Editing a nanobody against an ArsR family regulator

The target was an ArsR family transcriptional regulator from Phenylobacterium.

Target sequence: MQQILSDERRLAILRCLWKSPGHCANEEVLGKYLRQVALYGGCDATRSALDHLDRVGAVHTRMHLSLMVAELTRRGADAAEGCTELEGVPKVGADCPY

Starting nanobody, numbered sequentially along the chain: QVQLQESGGGLVQAGGSLRLSCAVSGSGFSIRYVDWYRQAPGKQRELVASLDSDGSTTYADSVKGRFTITRDNAKNTVYLQMNSLKPEDTAVYYCHALVSGSSNPDRREKYWGQGTQVTVSS

Here is the predicted structure of the unmutated complex.
Amino acid sequence: MQQILSDERRLAILRCLWKSPGHCANEEVLGKYLRQVALYGGCDATRSALDHLDRVGAVHTRMHLSLMVAELTRRGADAAEGCTELEGVPKVGADCPY
Amino acid sequence: QVQLQESGGGLVQAGGSLRLSCAVSGSGFSIRYVDWYRQAPGKQRELVASLDSDGSTTYADSVKGRFTITRDNAKNTVYLQMNSLKPEDTAVYYCHALVSGSSNPDRREKYWGQGTQVTVSS
Repeated sequence: MQQILSDERRLAILRCLWKSPGHCANEEVLGKYLRQVALYGGCDATRSALDHLDRVGAVHTRMHLSLMVAELTRRGADAAEGCTELEGVPKVGADCPY
Repeated sequence: QVQLQESGGGLVQAGGSLRLSCAVSGSGFSIRYVDWYRQAPGKQRELVASLDSDGSTTYADSVKGRFTITRDNAKNTVYLQMNSLKPEDTAVYYCHALVSGSSNPDRREKYWGQGTQVTVSS
């Protein structure tokens, strides 16, 4: 169960960033999106998903003031479109709900 | 300052098992994640297994079902149990961690261990 939720948070964040202006968002905005899709697990869960996406090269993360900001990389955008696969991120299919 | 020390490497026959340890020492930091990477001669360093702060794990396809990453919070040590070892698992294995400051979570730093050699003979 916890592994399934972690995987889905990673996918939902990836898709949210892809649809966001500039492919960029802070952790509070991502947290609000996760609540809308019933995947929110607290601030630490949001950061854990972002840490993973950074690890696999899908985003760049930085701290601005006290907020983590994520910006999608080209590799991340390709994965969000279903053009490539990332370790620990569910594959984007035609029926992706995010 | 934070230091990572790997141990448990060595020579083993194909089909055998090894358990690697990564001891994390230092004060003033919290561990965000710990990973195991490996690098075979002439190859790029690759992610083998990861353990995130939410308890989730990720494994490279080449090791799924054979390797297990776990953590002992009381000892600040992360383990990689490697079963059914193959000659292609021969590499130097490195632990890698992201930590954050206990007093300042915005302070985030990555550290590498020095590596431990694993050699699997046929």

The structures here were modelled, so read every effect on binding as computed rather than measured.

Step 1. We begin in the binder's CDR2 with Ser56Asp, which was predicted to be harmful. The serine had hydrogen-bonded to the target's Arg10. You might expect an aspartate to pair with that arginine, but it bonded to Ser6 instead, and the binder's Asp52 lost its salt bridges to Arg10 and Arg55. Another acid may have unsettled this already acidic loop. The starting design remained the incumbent, our best so far.

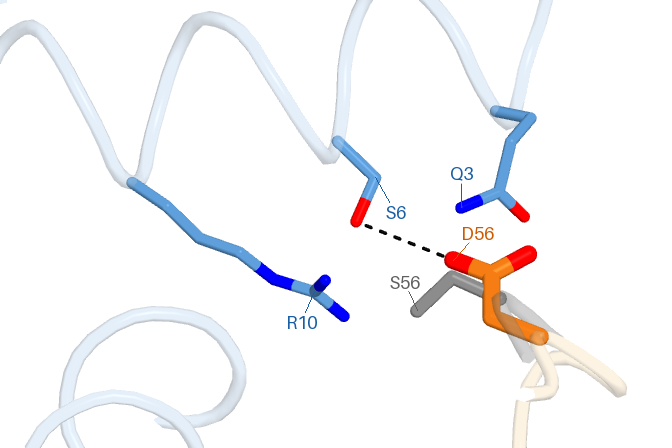
Ser56Asp beside target Gln3, Ser6 and Arg10, with the old side chain gray, the new one orange and target residues blue. Only one of the repeated predictions is pictured each time, with dashes for its possible hydrogen bonds; some don't hold up in repeat predictions, and the text doesn't count them.

Step 2. Asp54Leu and Thr57Leu, made together in CDR2, were predicted to be harmless but no help. Leu54 gave up the aspartate's hydrogen bond to target Ser6, still lay against Ser48 and added packing on Ala45. Position 57 bonded to target Gln3 through its backbone, which leucine did just as threonine had. Neither edit was kept.

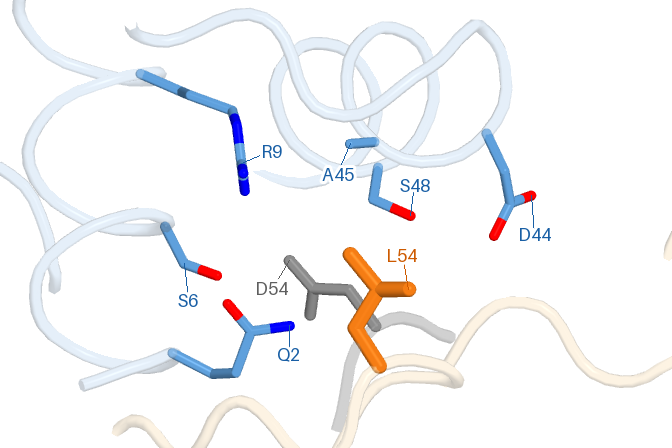
Asp54Leu with target Ser6, Asp44, Ala45 and Ser48.

Step 3. Next came Leu98Val in CDR3, and with it a large predicted loss. Leucine had rested against Asp51, on a target helix. With valine, the binder could not be placed reliably. Valine is shorter and branches closer to the backbone, so perhaps it could not fill the same space. Leucine stayed.

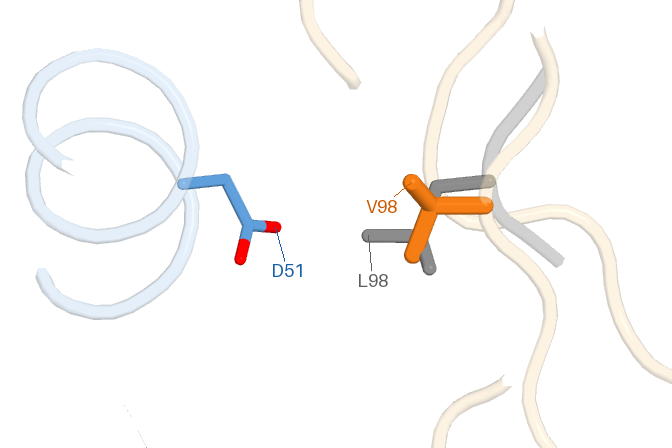
Leu98Val with target Asp51.

Step 4. Arg32Gly, in CDR1, came out far behind in the prediction. Look at what that arginine had been doing: it formed salt bridges with the target's Asp44 and Asp51, about two helical turns apart. Glycine has no side chain to span them, and the variant had no dependable binding geometry. That suggested Arg32 was an anchor, and it was retained.

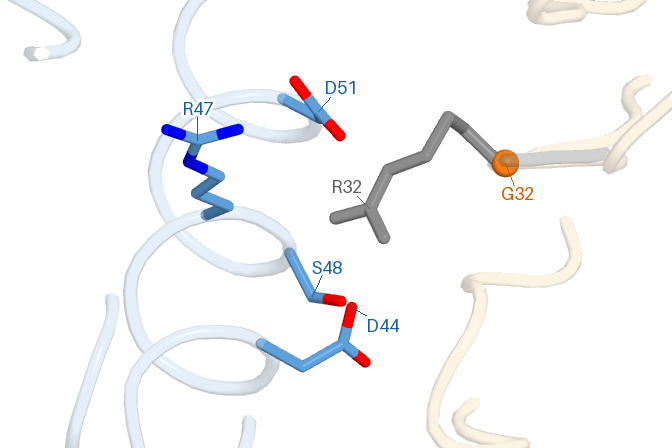
Arg32Gly, laid onto the earlier pose, with target Asp44, Arg47, Ser48 and Asp51.

Step 5. Back in CDR2, Thr58Ile made no real difference in silico. Threonine had hydrogen-bonded to target Arg10 and packed against His52 and Glu87. Isoleucine lost that bond but extended the packing to Arg55 and Val56. Elsewhere, the binder's Lys64 gained a salt bridge to Glu87, while its Asp35 lost one to Arg55. These trades apparently cancelled, and the incumbent stood.

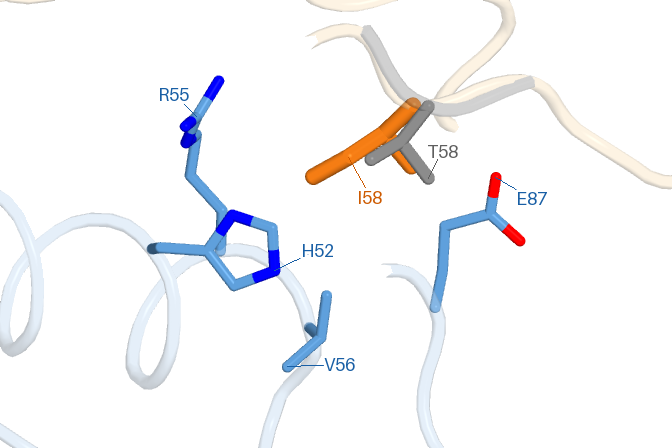
Thr58Ile, with the old binder laid onto the new pose, among target His52, Arg55, Val56 and Glu87.

Step 6. Ser56Gln underperformed the incumbent in silico. Glutamine can hydrogen-bond and carries no charge, yet where serine had bonded to target Arg10, this variant gave no trustworthy arrangement. So charge alone could not account for the losses at this position. Size might, since aspartate and glutamine are both larger than serine. The edit was dropped.

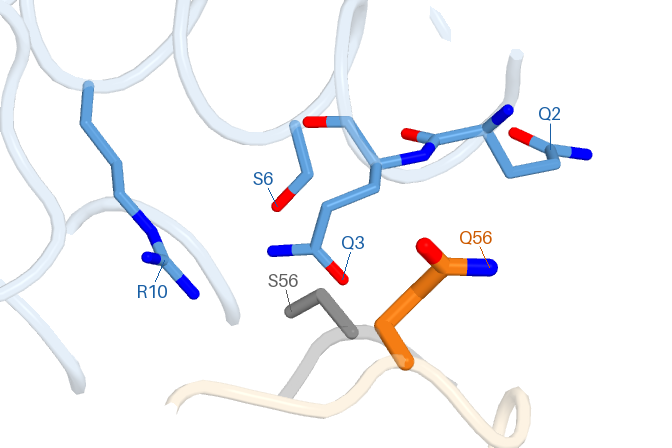
Ser56Gln with target Gln2, Gln3, Ser6 and Arg10.

Step 7. Asp54Gln in CDR2 and Asp106Asn in CDR3 together gave a predicted gain. Asp54 had contacted target Ser6 and Ser48. Gln54 instead hydrogen-bonded to Asp44, made a backbone hydrogen bond with Gln2 and packed on Ala45. A neutral amide plausibly suited the neighborhood of Asp44 better than another acid did.

Asn106 stayed against target Met63, exchanged a hydrogen bond to Ser66 for packing, and bonded to Arg47. This step alone could not divide the credit. Both edits entered the new incumbent.

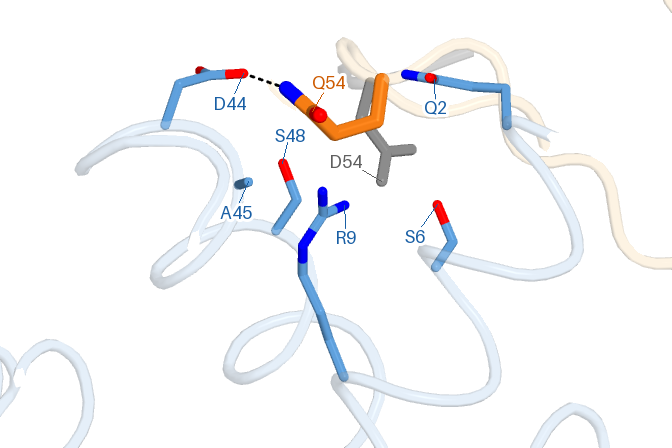
Asp54Gln with target Gln2, Ser6, Asp44, Ala45 and Ser48.

Step 8. The CDR1 pair Arg32Lys and Tyr33Lys was expected to hurt badly. Arg32 had been holding the target's Asp44, Ser48 and Asp51, while Tyr33 lay against Asp51 and Arg55. No convincing complex emerged for the variant. Lysine keeps arginine's charge but lacks its broad, flat group of hydrogen-bond donors. That could have mattered at 32, though either edit might have been responsible. Both were discarded.

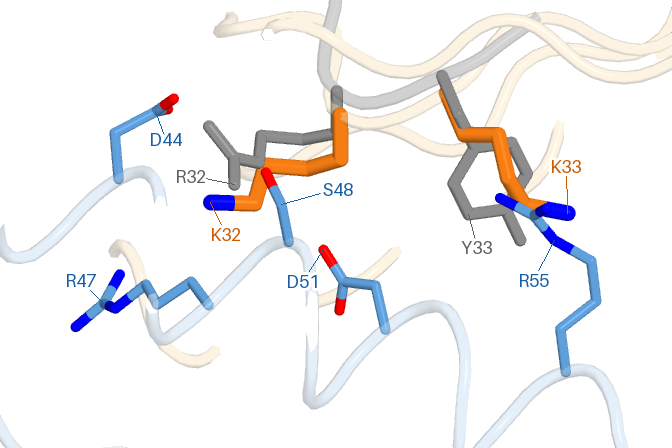
Arg32Lys and Tyr33Lys, laid onto the earlier pose, with target Asp44, Ser48, Asp51 and Arg55.

Step 9. Tyr33Arg, on its own, came out ahead in the prediction. Like tyrosine, the arginine packed against target Arg55, but it replaced the packing on Asp51 with a hydrogen bond to that residue's backbone. The binder's framework Leu47 also regained a contact with Arg55 lost in step 7. Notice that this put two positive charges close together. Arginines can stack, and the new contacts presumably outweighed the repulsion. This became the incumbent.

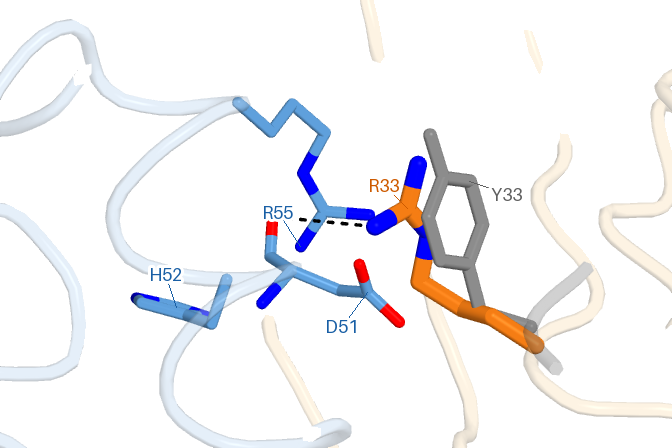
Tyr33Arg with target Asp51, His52 and Arg55.

Step 10. Leu98Tyr was predicted to be very harmful. Leucine's packing on target Asp51 gave way to a model too uncertain to interpret. With both a smaller and a larger residue faring poorly in this CDR3 position, the likely requirement was a close fit to leucine's shape. The incumbent was unchanged.

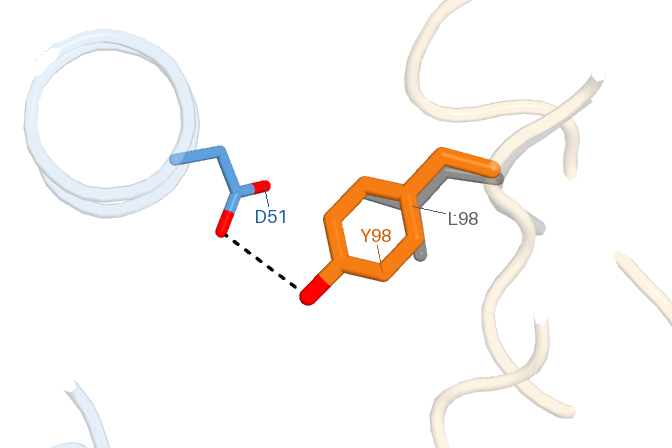
Leu98Tyr with target Asp51.

Step 11. Further along CDR3, Arg108Asn fell far behind in the prediction. The arginine had formed a salt bridge with target Asp51 and packed against the strand residues Met63 and Met68, despite the like charge of nearby Arg47. Short, neutral asparagine probably could not do both jobs, and its binding mode was left unresolved. Arg108 stayed.

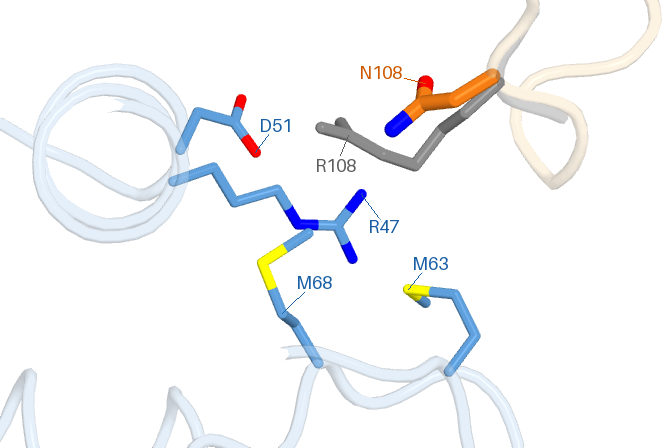
Arg108Asn, laid onto the earlier pose, with target Arg47, Asp51, Met63 and Met68.

Step 12. Pro105Glu, also in CDR3, brought neither a predicted gain nor a loss. A backbone hydrogen bond to target Arg47 became a salt bridge, while the binder's Asn106 lost its packing on Ser66. A salt bridge looks attractive, but charged groups must shed water to pair, which may have left little net benefit. Proline was kept.

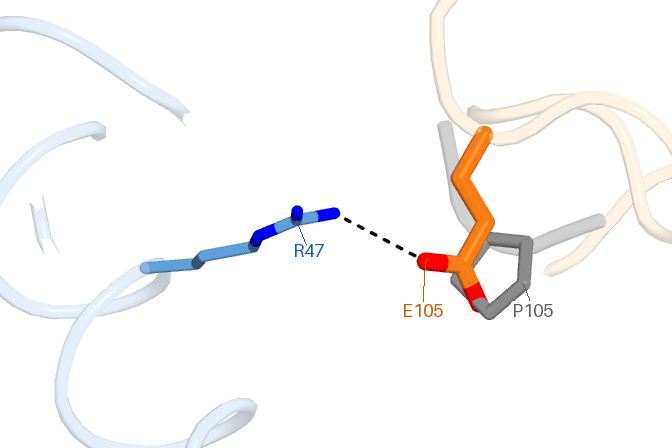
Pro105Glu with target Arg47.

Step 13. With Ser56Tyr, the prediction was a large loss. The incumbent's serine hydrogen-bonded to target Gln3 and Arg10. Tyrosine packed against Gln3, Ser6, Asp7 and Arg10 and bonded to the last two, although the binder's Thr58 lost contact with His52. The richer contacts do not explain the result. Still, every replacement tried here was larger than serine and did worse, hinting at limited room. Serine remained.

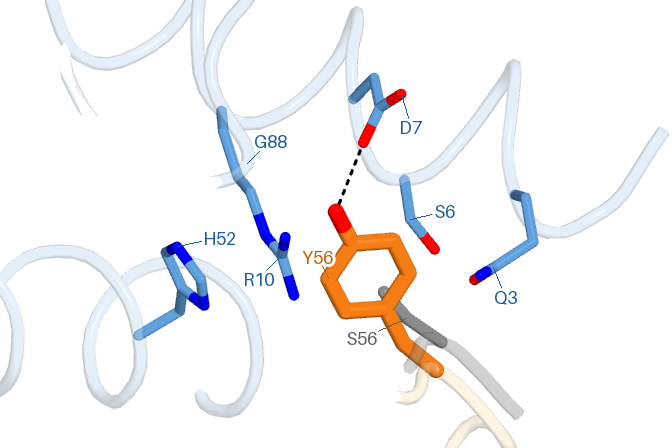
Ser56Tyr with target Gln3, Ser6, Asp7, Arg10 and His52.

Step 14. Asn106Asp reversed one edit from step 7 and was predicted to be harmless, with no benefit either. Aspartate turned the hydrogen bond to target Arg47 into a salt bridge, bonded to Ser66 and kept the packing, while the binder's Pro105 lost its backbone bond to Arg47. This pointed to Gln54 as the likelier source of the earlier gain, although Arg33 had arrived in between. The incumbent kept Asn106.

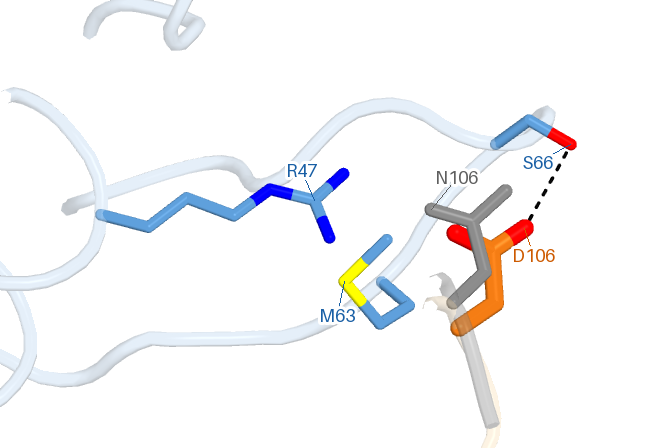
Asn106Asp with target Arg47, Met63 and Ser66.

Step 15. Gly55Gln, in CDR2, outperformed the incumbent in silico. Both glycine and glutamine only grazed the target's Gln3, so the contacts offer no explanation. Replacing a flexible glycine might have steadied the loop, but that is a guess. The edit was carried forward.

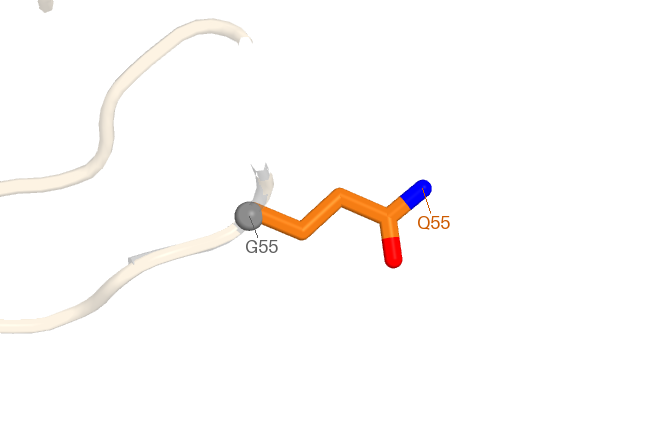
Gly55Gln, with no target residue close enough to be drawn.

Step 16. Tyr59Thr in CDR2, combined with Arg108Gln in CDR3, produced a large predicted loss. Tyr59 had only brushed target Glu87, whereas Arg108 had engaged Asp51, Met63 and Met68. The variant could not be positioned with any certainty. Given step 11, losing the arginine was the natural suspect, but Tyr59Thr was never tested alone. Neither edit was adopted.

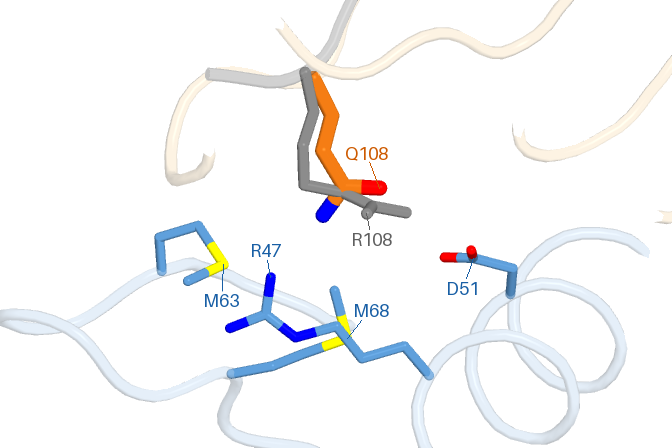
Arg108Gln, laid onto the earlier pose, with target Arg47, Asp51, Met63 and Met68.

The best design overall was therefore the incumbent from step 15, carrying Tyr33Arg, Asp54Gln, Gly55Gln and Asp106Asn. It came out far ahead of the start in the prediction, with a confidently modelled interface.

Final sequence: QVQLQESGGGLVQAGGSLRLSCAVSGSGFSIRRVDWYRQAPGKQRELVASLDSQQSTTYADSVKGRFTITRDNAKNTVYLQMNSLKPEDTAVYYCHALVSGSSNPNRREKYWGQGTQVTVSS

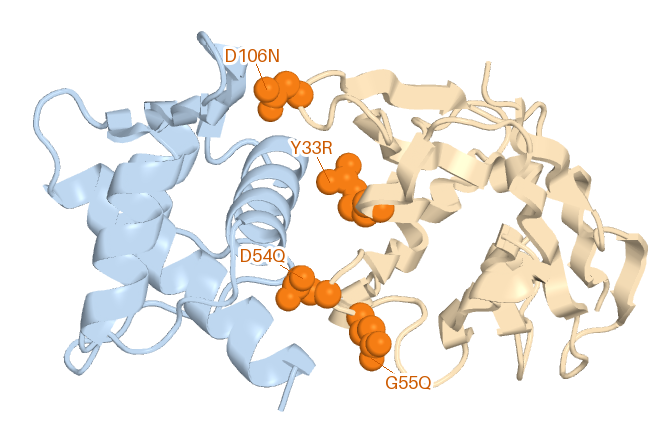
The whole final complex, with the target pale blue, the binder pale orange and side chains that differ from the start as orange spheres.

So what did this target want? Above all, the predictions favored arginines facing its helical Asp44 and Asp51. The binder's Arg32 spanned both, Arg108 joined Asp51 to the methionine patch, and Arg33 reached the Asp51 backbone while lying against target Arg55. Beside them, the models preferred leucine at binder position 98.

In CDR2, they favored a small serine at 56, facing target Gln3 and Arg10, a glutamine at 54 that could bond to Asp44 and, for unclear reasons, a glutamine at 55. The binder's Asp35, Asp52 and Lys64 supplied salt bridges to Arg55, Arg10 and Glu87 respectively, though none was edited to test its worth. Binder positions 57, 58, 105 and 106 tolerated the alternatives tried.

The predictions argued against giving up arginine at 32 or 108, resizing Leu98 or enlarging Ser56. Nor did they reward contacts for their own sake: salt bridges added to target Arg47 brought no predicted gain, and the extra packing of a tyrosine at 56 came with a large predicted loss.